Biochemist: The target is a polyhydroxyalkanoic acid system protein from Hyphomicrobiales: MAKPVTITVSHELGREQALQRVRDRFDQVEKALGMGVRLDKQWNGDQLNFSAGAFGQTVTGTVDVSETDMTIVLMLPTLLAGMAGKLSETLGKQSRLLLSKE

The starting antibody Fv, numbered sequentially along each chain, is: VH: QVQLQQSGPELEKPGASVKISCKASGYTFTDYGMNWVKQSHGKSLEWIGLIAPDTGSTSYNQKFRGKATLTVDKSSSTAYMDLLSLTSEDSAVYFCARFNYAQPFMDYWGSGTPVTVSS VL: DIELTQSPAIMSASPGEKVTMTCSASSSVYGKHWYQQKSGTSPKRWIYDTSNLASGVPGRFSGSGSGNSYSLTISSVEAEDDATYYCQQIRFSVFTFGSGTKVEIK

The predicted pose of the binder on its target:
Amino acid sequence: MAKPVTITVSHELGREQALQRVRDRFDQVEKALGMGVRLDKQWNGDQLNFSAGAFGQTVTGTVDVSETDMTIVLMLPTLLAGMAGKLSETLGKQSRLLLSKE
Amino acid sequence: QVQLQQSGPELEKPGASVKISCKASGYTFTDYGMNWVKQSHGKSLEWIGLIAPDTGSTSYNQKFRGKATLTVDKSSSTAYMDLLSLTSEDSAVYFCARFNYAQPFMDYWGSGTPVTVSS
Amino acid sequence: DIELTQSPAIMSASPGEKVTMTCSASSSVYGKHWYQQKSGTSPKRWIYDTSNLASGVPGRFSGSGSGNSYSLTISSVEAEDDATYYCQQIRFSVFTFGSGTKVEIK
């Protein structure tokens, strides 16, 4: 069973620019996960779906972008639930950087 | 309380295979990962691989792909490592070590299984 | 891939001396750890996440570091500290050990 972790970050780019930033720069967020995780990414329309292996466990997630927010939902296996706080902090910081005006 | 009991010393000929066991007790076997580590005489520790007992999923050091195969038997709380096509380079002590997912750390180690490959 | 560089390989110390060993690595997200191994035994958990002492580790041990470099220090060595100390890094779901620092107590 997996534990959901939700990160929501506001932005001022508007949906189309924010979405383009995610398409262009999400690899920067991937590096910040820092567990050496390599994400398998697949776009379903304007939603990014991703998965990765970590310590013999599978982590999945989605990224959705609106006019004012970016939302990341991770599905952490129960055994990795102890990492949720640090992941939220890291993803939040990197998402804010990704979506900054400059 | 946590114990990892490894099978005894092995003496083998080149080209043979060996299966080493690591029986876990004192904890819930499927709540932790199991690593295997090689230590050659006079050399540092080398990580071989990790198995997640709950799913059977494995992660291997690339150097050991094709050499080592990791399995578990959940009913006996036992992890296994098969070493194939033995050469003198495989002579070493092999440890199992429990992996704590919450504090990524090899927190308990088995006593080691010496493997000697003679000519 | 980037290897761990551990130094020194061997050091000697007299009881009461302060010793420090270092480990240099590429950036690591998890597993800036140290293990102690006495001759003829298996490694033991010693220091995890740079500075946290495992249960039962004497207070004279400490760990520190930032970025790519981290250290293990024994403030005042005792005879029982005669052992080899290994650092470890976890990266890309891969575990890498340093080459070890053998501490010999005179």

Structural biologist: All structures and binding outcomes here are computed predictions, untested by experiment.

Biochemist: What happens with heavy aspartate 54 to tryptophan and light tyrosine 30 to glutamate?

Structural biologist: Predicted binding is reduced, and the variant cannot be placed reliably on the target. In the parent sequence, heavy Asp54 hydrogen-bonds to target Gln57 and light Tyr30 rests against target Met83. Bulk at the polar contact or charge beside the methionine could be responsible.

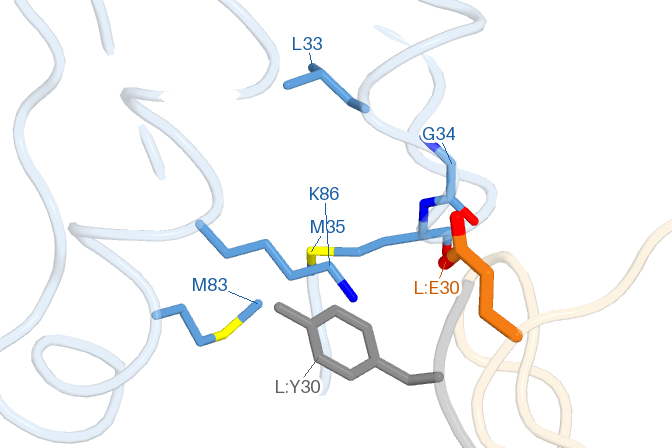
Light tyrosine 30 to glutamate, with the old side chain gray, the new one orange, and target residues including Leu33, Met83 and Lys86 blue. In every panel, a dashed line is a polar contact in that particular model; some don't hold up in repeat predictions, and the text doesn't count them.

Biochemist: And heavy serine 57 to glutamine with light phenylalanine 92 to proline?

Structural biologist: This is a better predicted binder and becomes the parent sequence. Heavy Gln57 keeps serine's contact with target Gly56, reaches target Gln57 and hydrogen-bonds to target Thr58. Where light Phe92 only grazed target Met35 and Val37, proline sits against target Ala54 and Phe55, bonding backbone to backbone with the latter. Light Asp49 also gains a salt bridge to target Lys86. Glutamine's reach and proline's rigidity may both help.

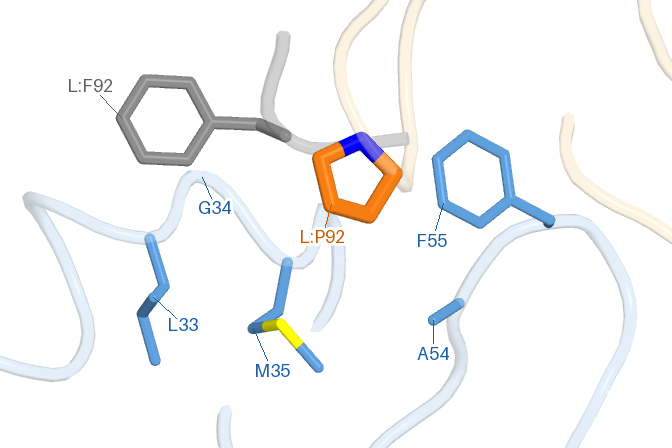
Light phenylalanine 92 to proline, with target Met35, Ala54 and Phe55.

Biochemist: What about heavy aspartate 54 to threonine and light tyrosine 30 to valine?

Structural biologist: That gives a poorer predicted binder. In the parent sequence, light Tyr30 now lies against target Met83, Lys86 and Leu87, with hydrogen bonds to target Leu33 and Lys86. Valine contacts only target Phe55. Heavy Thr54 loses the hydrogen bond to target Gln57, and heavy Ala52 leaves target Gly56. Both branched replacements may lack the reach needed.

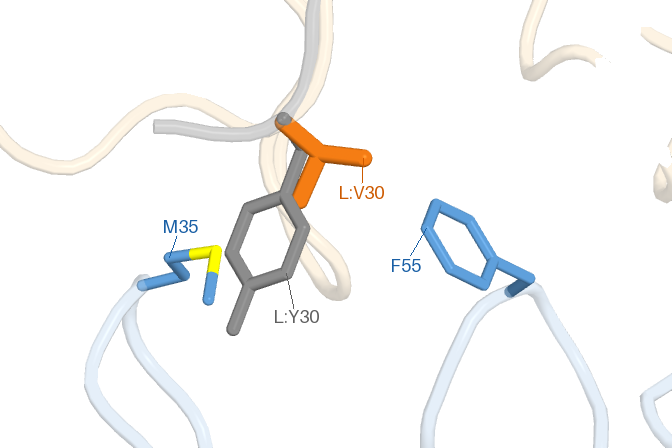
Light tyrosine 30 to valine, with target Met35 and Phe55.

Biochemist: How about heavy tyrosine 101 to threonine, heavy proline 104 to lysine and light phenylalanine 95 to tyrosine?

Structural biologist: Predicted binding is greatly reduced, with no dependable model of the complex. All the original residues touch target Phe55, while heavy Tyr101 also covers target Leu79 and Leu80, and heavy Pro104 meets target Met83. This hydrophobic patch probably tolerates the added polarity badly.

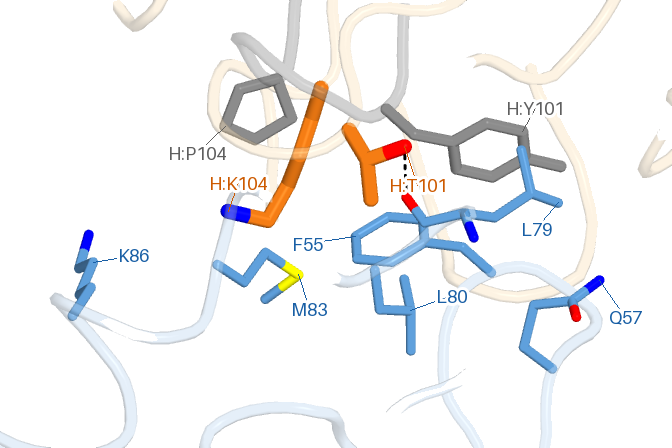
Heavy tyrosine 101 to threonine and proline 104 to lysine, with target Phe55, Leu79, Leu80 and Met83.

Biochemist: And, all in the heavy chain, aspartate 31 to asparagine, phenylalanine 99 to leucine and tyrosine 101 to glutamine?

Structural biologist: It is a far poorer predicted binder, and its placement is uncertain. Heavy Asp31 only skims target Leu79, so I suspect the removal of the aromatic rings that met target Phe55.

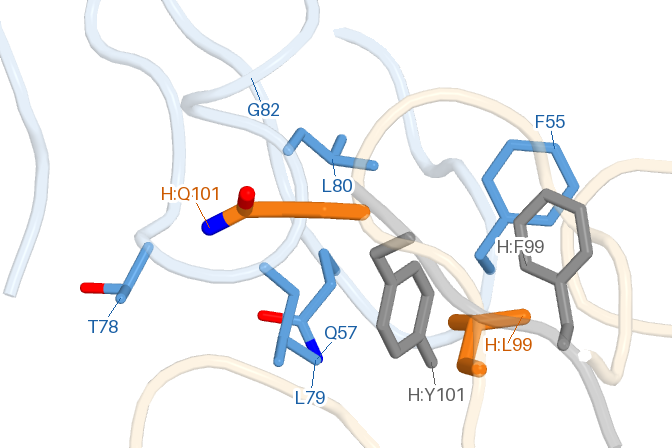
Heavy tyrosine 101 to glutamine and phenylalanine 99 to leucine, with target Phe55, Leu79 and Leu80.

Biochemist: What do light valine 29 to glutamate and light proline 92 to glutamate do?

Structural biologist: They sharply reduce predicted binding, leaving no credible bound structure. Light Val29 lay against target Thr90, and light Pro92 against target Ala54 and Phe55. Burying carboxylates at these contacts is likely costly.

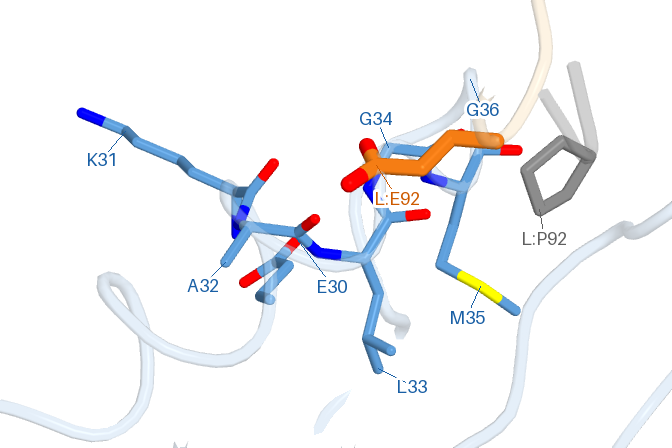
Light proline 92 to glutamate, with target Leu33, Gly34 and Met35.

Biochemist: And light proline 92 to glutamine with light serine 93 to arginine?

Structural biologist: Predicted binding is again much reduced, and the new contacts cannot be assigned. Light Ser93 hydrogen-bonded to the backbone of target Met35 and Gly36. Losing proline's constraint or adding bulky arginine could upset this close approach.

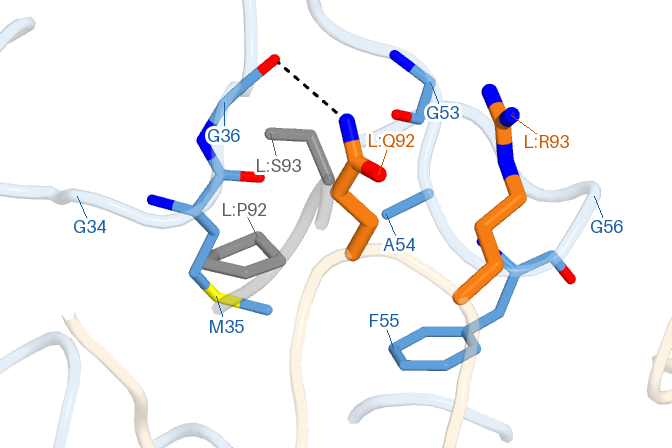
Light proline 92 to glutamine and serine 93 to arginine, with target Met35, Gly36 and Phe55.

Biochemist: What of heavy alanine 102 to arginine and light serine 93 to aspartate?

Structural biologist: The variant is a poorer predicted binder. Heavy residue 102 merely brushes target Gly82 either way. Light Asp93 gives up serine's bonds to the target backbone, and heavy Asp54 loses its bond to target Gln57, which together may explain the decline.

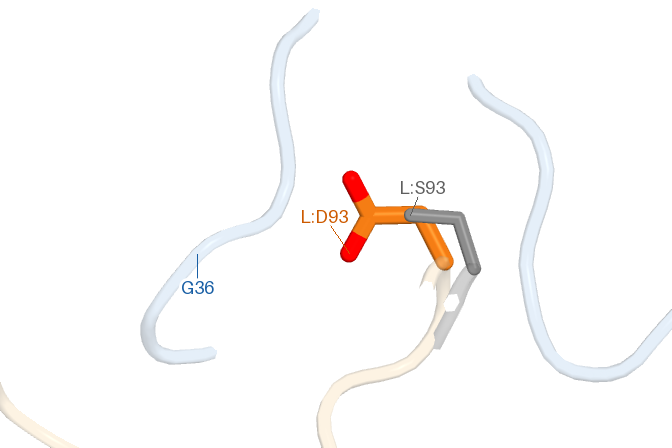
Light serine 93 to aspartate, with target Gly36.

Biochemist: How do light valine 29 to asparagine and light tyrosine 30 to phenylalanine fare?

Structural biologist: Predicted binding is improved, and both edits enter the parent sequence. Light Asn29 lets go of target Thr90. Light Phe30 loses the hydrogen bond to target Leu33's backbone, but keeps target Met83, Lys86 and Leu87 and adds Phe55. A ring without a hydroxyl may suit these largely nonpolar surroundings, though neither edit is tested alone.

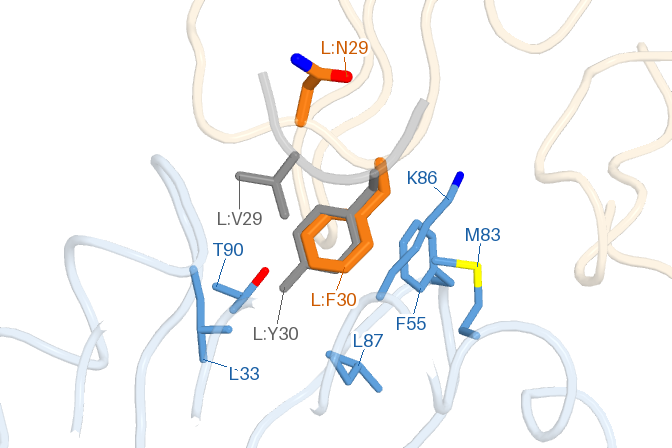
Light tyrosine 30 to phenylalanine and valine 29 to asparagine, with target Phe55, Met83, Leu87 and Thr90.

Biochemist: And heavy proline 104 to histidine, light proline 92 to lysine and light phenylalanine 95 to leucine?

Structural biologist: A much poorer predicted binder results, with no settled position on the target. All the replaced rings contacted target Phe55, and light Pro92 now also meets target Leu33 in the parent sequence. The edits probably dismantle the pocket around target Phe55.

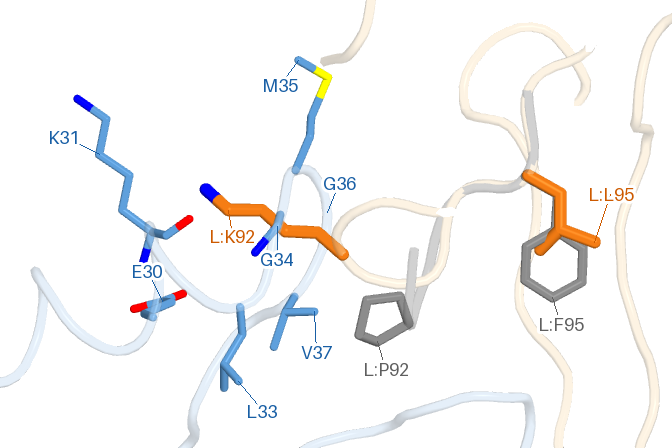
Light proline 92 to lysine and phenylalanine 95 to leucine, with target Leu33, Met35 and Val37.

Biochemist: What about light isoleucine 90 to valine and light valine 94 to histidine?

Structural biologist: Predicted binding is essentially unchanged, so the parent sequence stays. Light Val90 still reaches target Phe55, suggesting that a slightly smaller hydrophobic group suffices. Light residue 94 makes no consistent contact in either form.

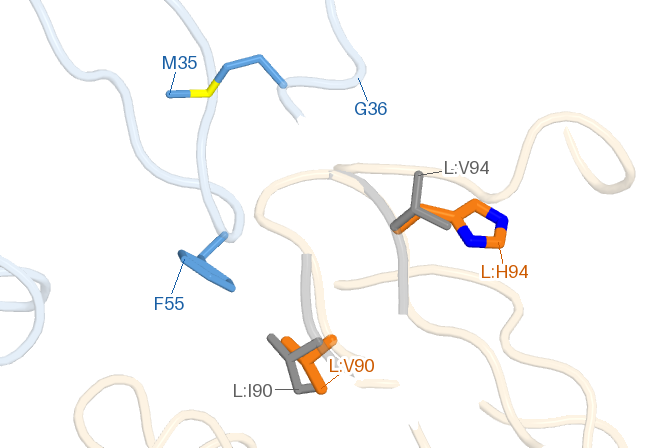
Light isoleucine 90 to valine and valine 94 to histidine, with target Met35, Gly36 and Phe55.

Biochemist: And heavy phenylalanine 99 to tryptophan with light proline 92 to threonine?

Structural biologist: Predicted binding is strongly reduced, and no trustworthy complex emerges. Both original residues bordered target Phe55. Tryptophan may crowd it, or threonine may loosen the light-chain loop.

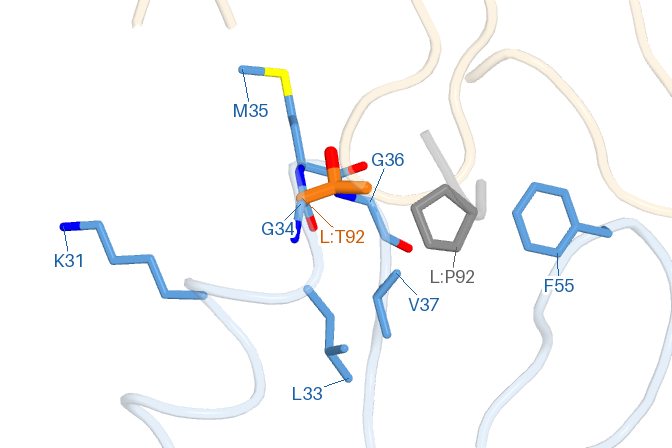
Light proline 92 to threonine, with target Leu33, Met35 and Phe55.

Biochemist: What comes of heavy aspartate 54 to asparagine, light arginine 91 to glutamine and light serine 93 to glutamine?

Structural biologist: They make a better predicted binder, which becomes the parent sequence. Locally, little changes. Heavy Asn54 still hydrogen-bonds to target Gln57, light Gln91 stays marginal, and light Gln93 bonds to target Gly53's backbone, as serine had come to do. Elsewhere, heavy Thr55 and Tyr101 gain hydrogen bonds to the backbone of target Gly56 and Phe55, respectively. Heavy Tyr101 also settles against target Gln57, while heavy Pro104 leaves target Phe55. The benefit may therefore come from a subtle reseating.

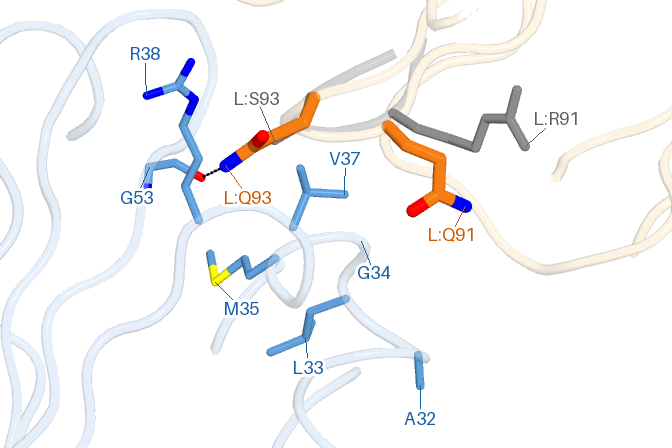
Light serine 93 to glutamine and arginine 91 to glutamine, with target Leu33, Gly34 and Gly53.

Biochemist: How about heavy phenylalanine 99 to tyrosine and light phenylalanine 30 to tryptophan?

Structural biologist: That is a far poorer predicted binder, without a well-defined bound arrangement. Both phenylalanines pressed against target Phe55, and light Phe30 against target Leu87 too. Aromatic character alone seems insufficient, perhaps because an extra hydroxyl or a larger ring will not fit.

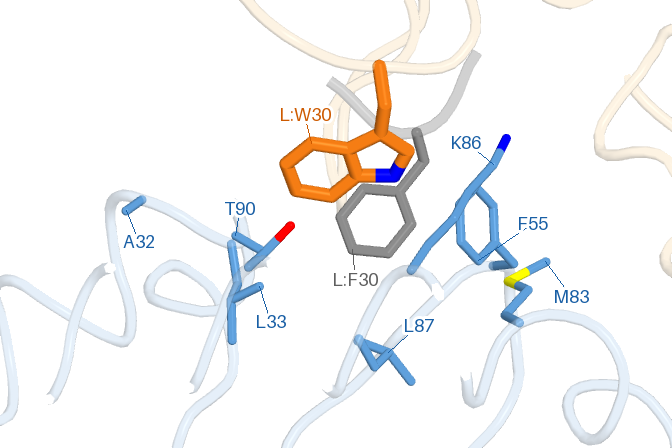
Light phenylalanine 30 to tryptophan, with target Phe55, Lys86 and Leu87.

Biochemist: And heavy asparagine 54 to aspartate, heavy tyrosine 101 to phenylalanine and light phenylalanine 30 to isoleucine?

Structural biologist: Predicted binding is greatly reduced. Heavy Phe101 keeps the hydrophobic contacts but loses tyrosine's hydrogen bonds to target Phe55 and Gln57. Heavy Asp54 disengages, and light Ile30 retains only target Phe55. Heavy Ala52, Thr55 and Gln57 all lose target Gly56, although heavy Pro104 regains target Phe55. The missing hydroxyl plausibly matters, but the edits' effects cannot be separated.

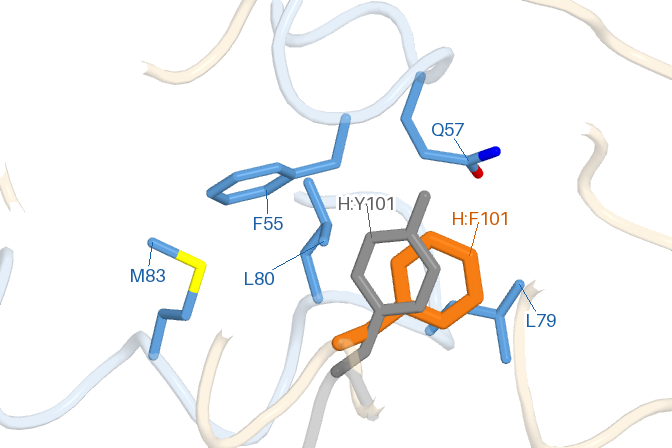
Heavy tyrosine 101 to phenylalanine, with target Phe55, Gln57, Leu79 and Leu80.

Biochemist: What about heavy aspartate 31 to asparagine with light valine 94 to histidine?

Structural biologist: They leave predicted binding about the same, and neither is kept. Heavy residue 31 still only skims target Leu79. Light His94 gains a contact with target Met35, yet brings no evident benefit.

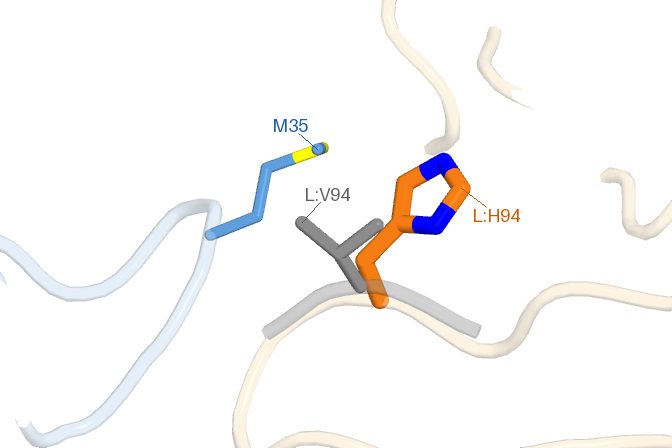
Light valine 94 to histidine, with target Met35.

Biochemist: Which sequence is best overall?

Structural biologist: The current parent sequence, a far better predicted binder than the start, with a confidently modelled interface. It carries heavy Asn54 and Gln57, and light Asn29, Phe30, Gln91, Pro92 and Gln93: VH: QVQLQQSGPELEKPGASVKISCKASGYTFTDYGMNWVKQSHGKSLEWIGLIAPNTGQTSYNQKFRGKATLTVDKSSSTAYMDLLSLTSEDSAVYFCARFNYAQPFMDYWGSGTPVTVSS VL: DIELTQSPAIMSASPGEKVTMTCSASSSNFGKHWYQQKSGTSPKRWIYDTSNLASGVPGRFSGSGSGNSYSLTISSVEAEDDATYYCQQIQPQVFTFGSGTKVEIK

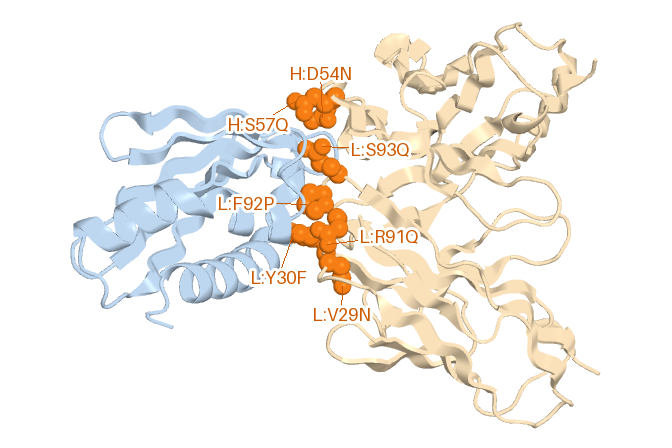
The final complex, with the target pale blue, the binder pale orange and side chains that differ from the start as orange spheres.

Biochemist: So what does this target want from a binder?

Structural biologist: The predictions favor a snug hydrophobic pocket around target Phe55, built from heavy Leu50, Phe99 and Tyr101 and light Phe30, Pro92, Phe95 and isoleucine or valine at 90. Beside it, heavy Pro104 covers target Met83 and light Asp49 pairs with target Lys86.

They also favor hydrogen bonds along target Gly53 to Thr58, from amides at heavy 54, heavy 57 and light 93, hydroxyl-bearing residues at heavy 55 and 101, and the backbone of light Pro92.

They disfavor adding charge to the pocket, replacing light Pro92 or heavy Tyr101, and enlarging or removing the rings at heavy 99 and light 30. Because every variant combines edits, each single-position preference remains an inference.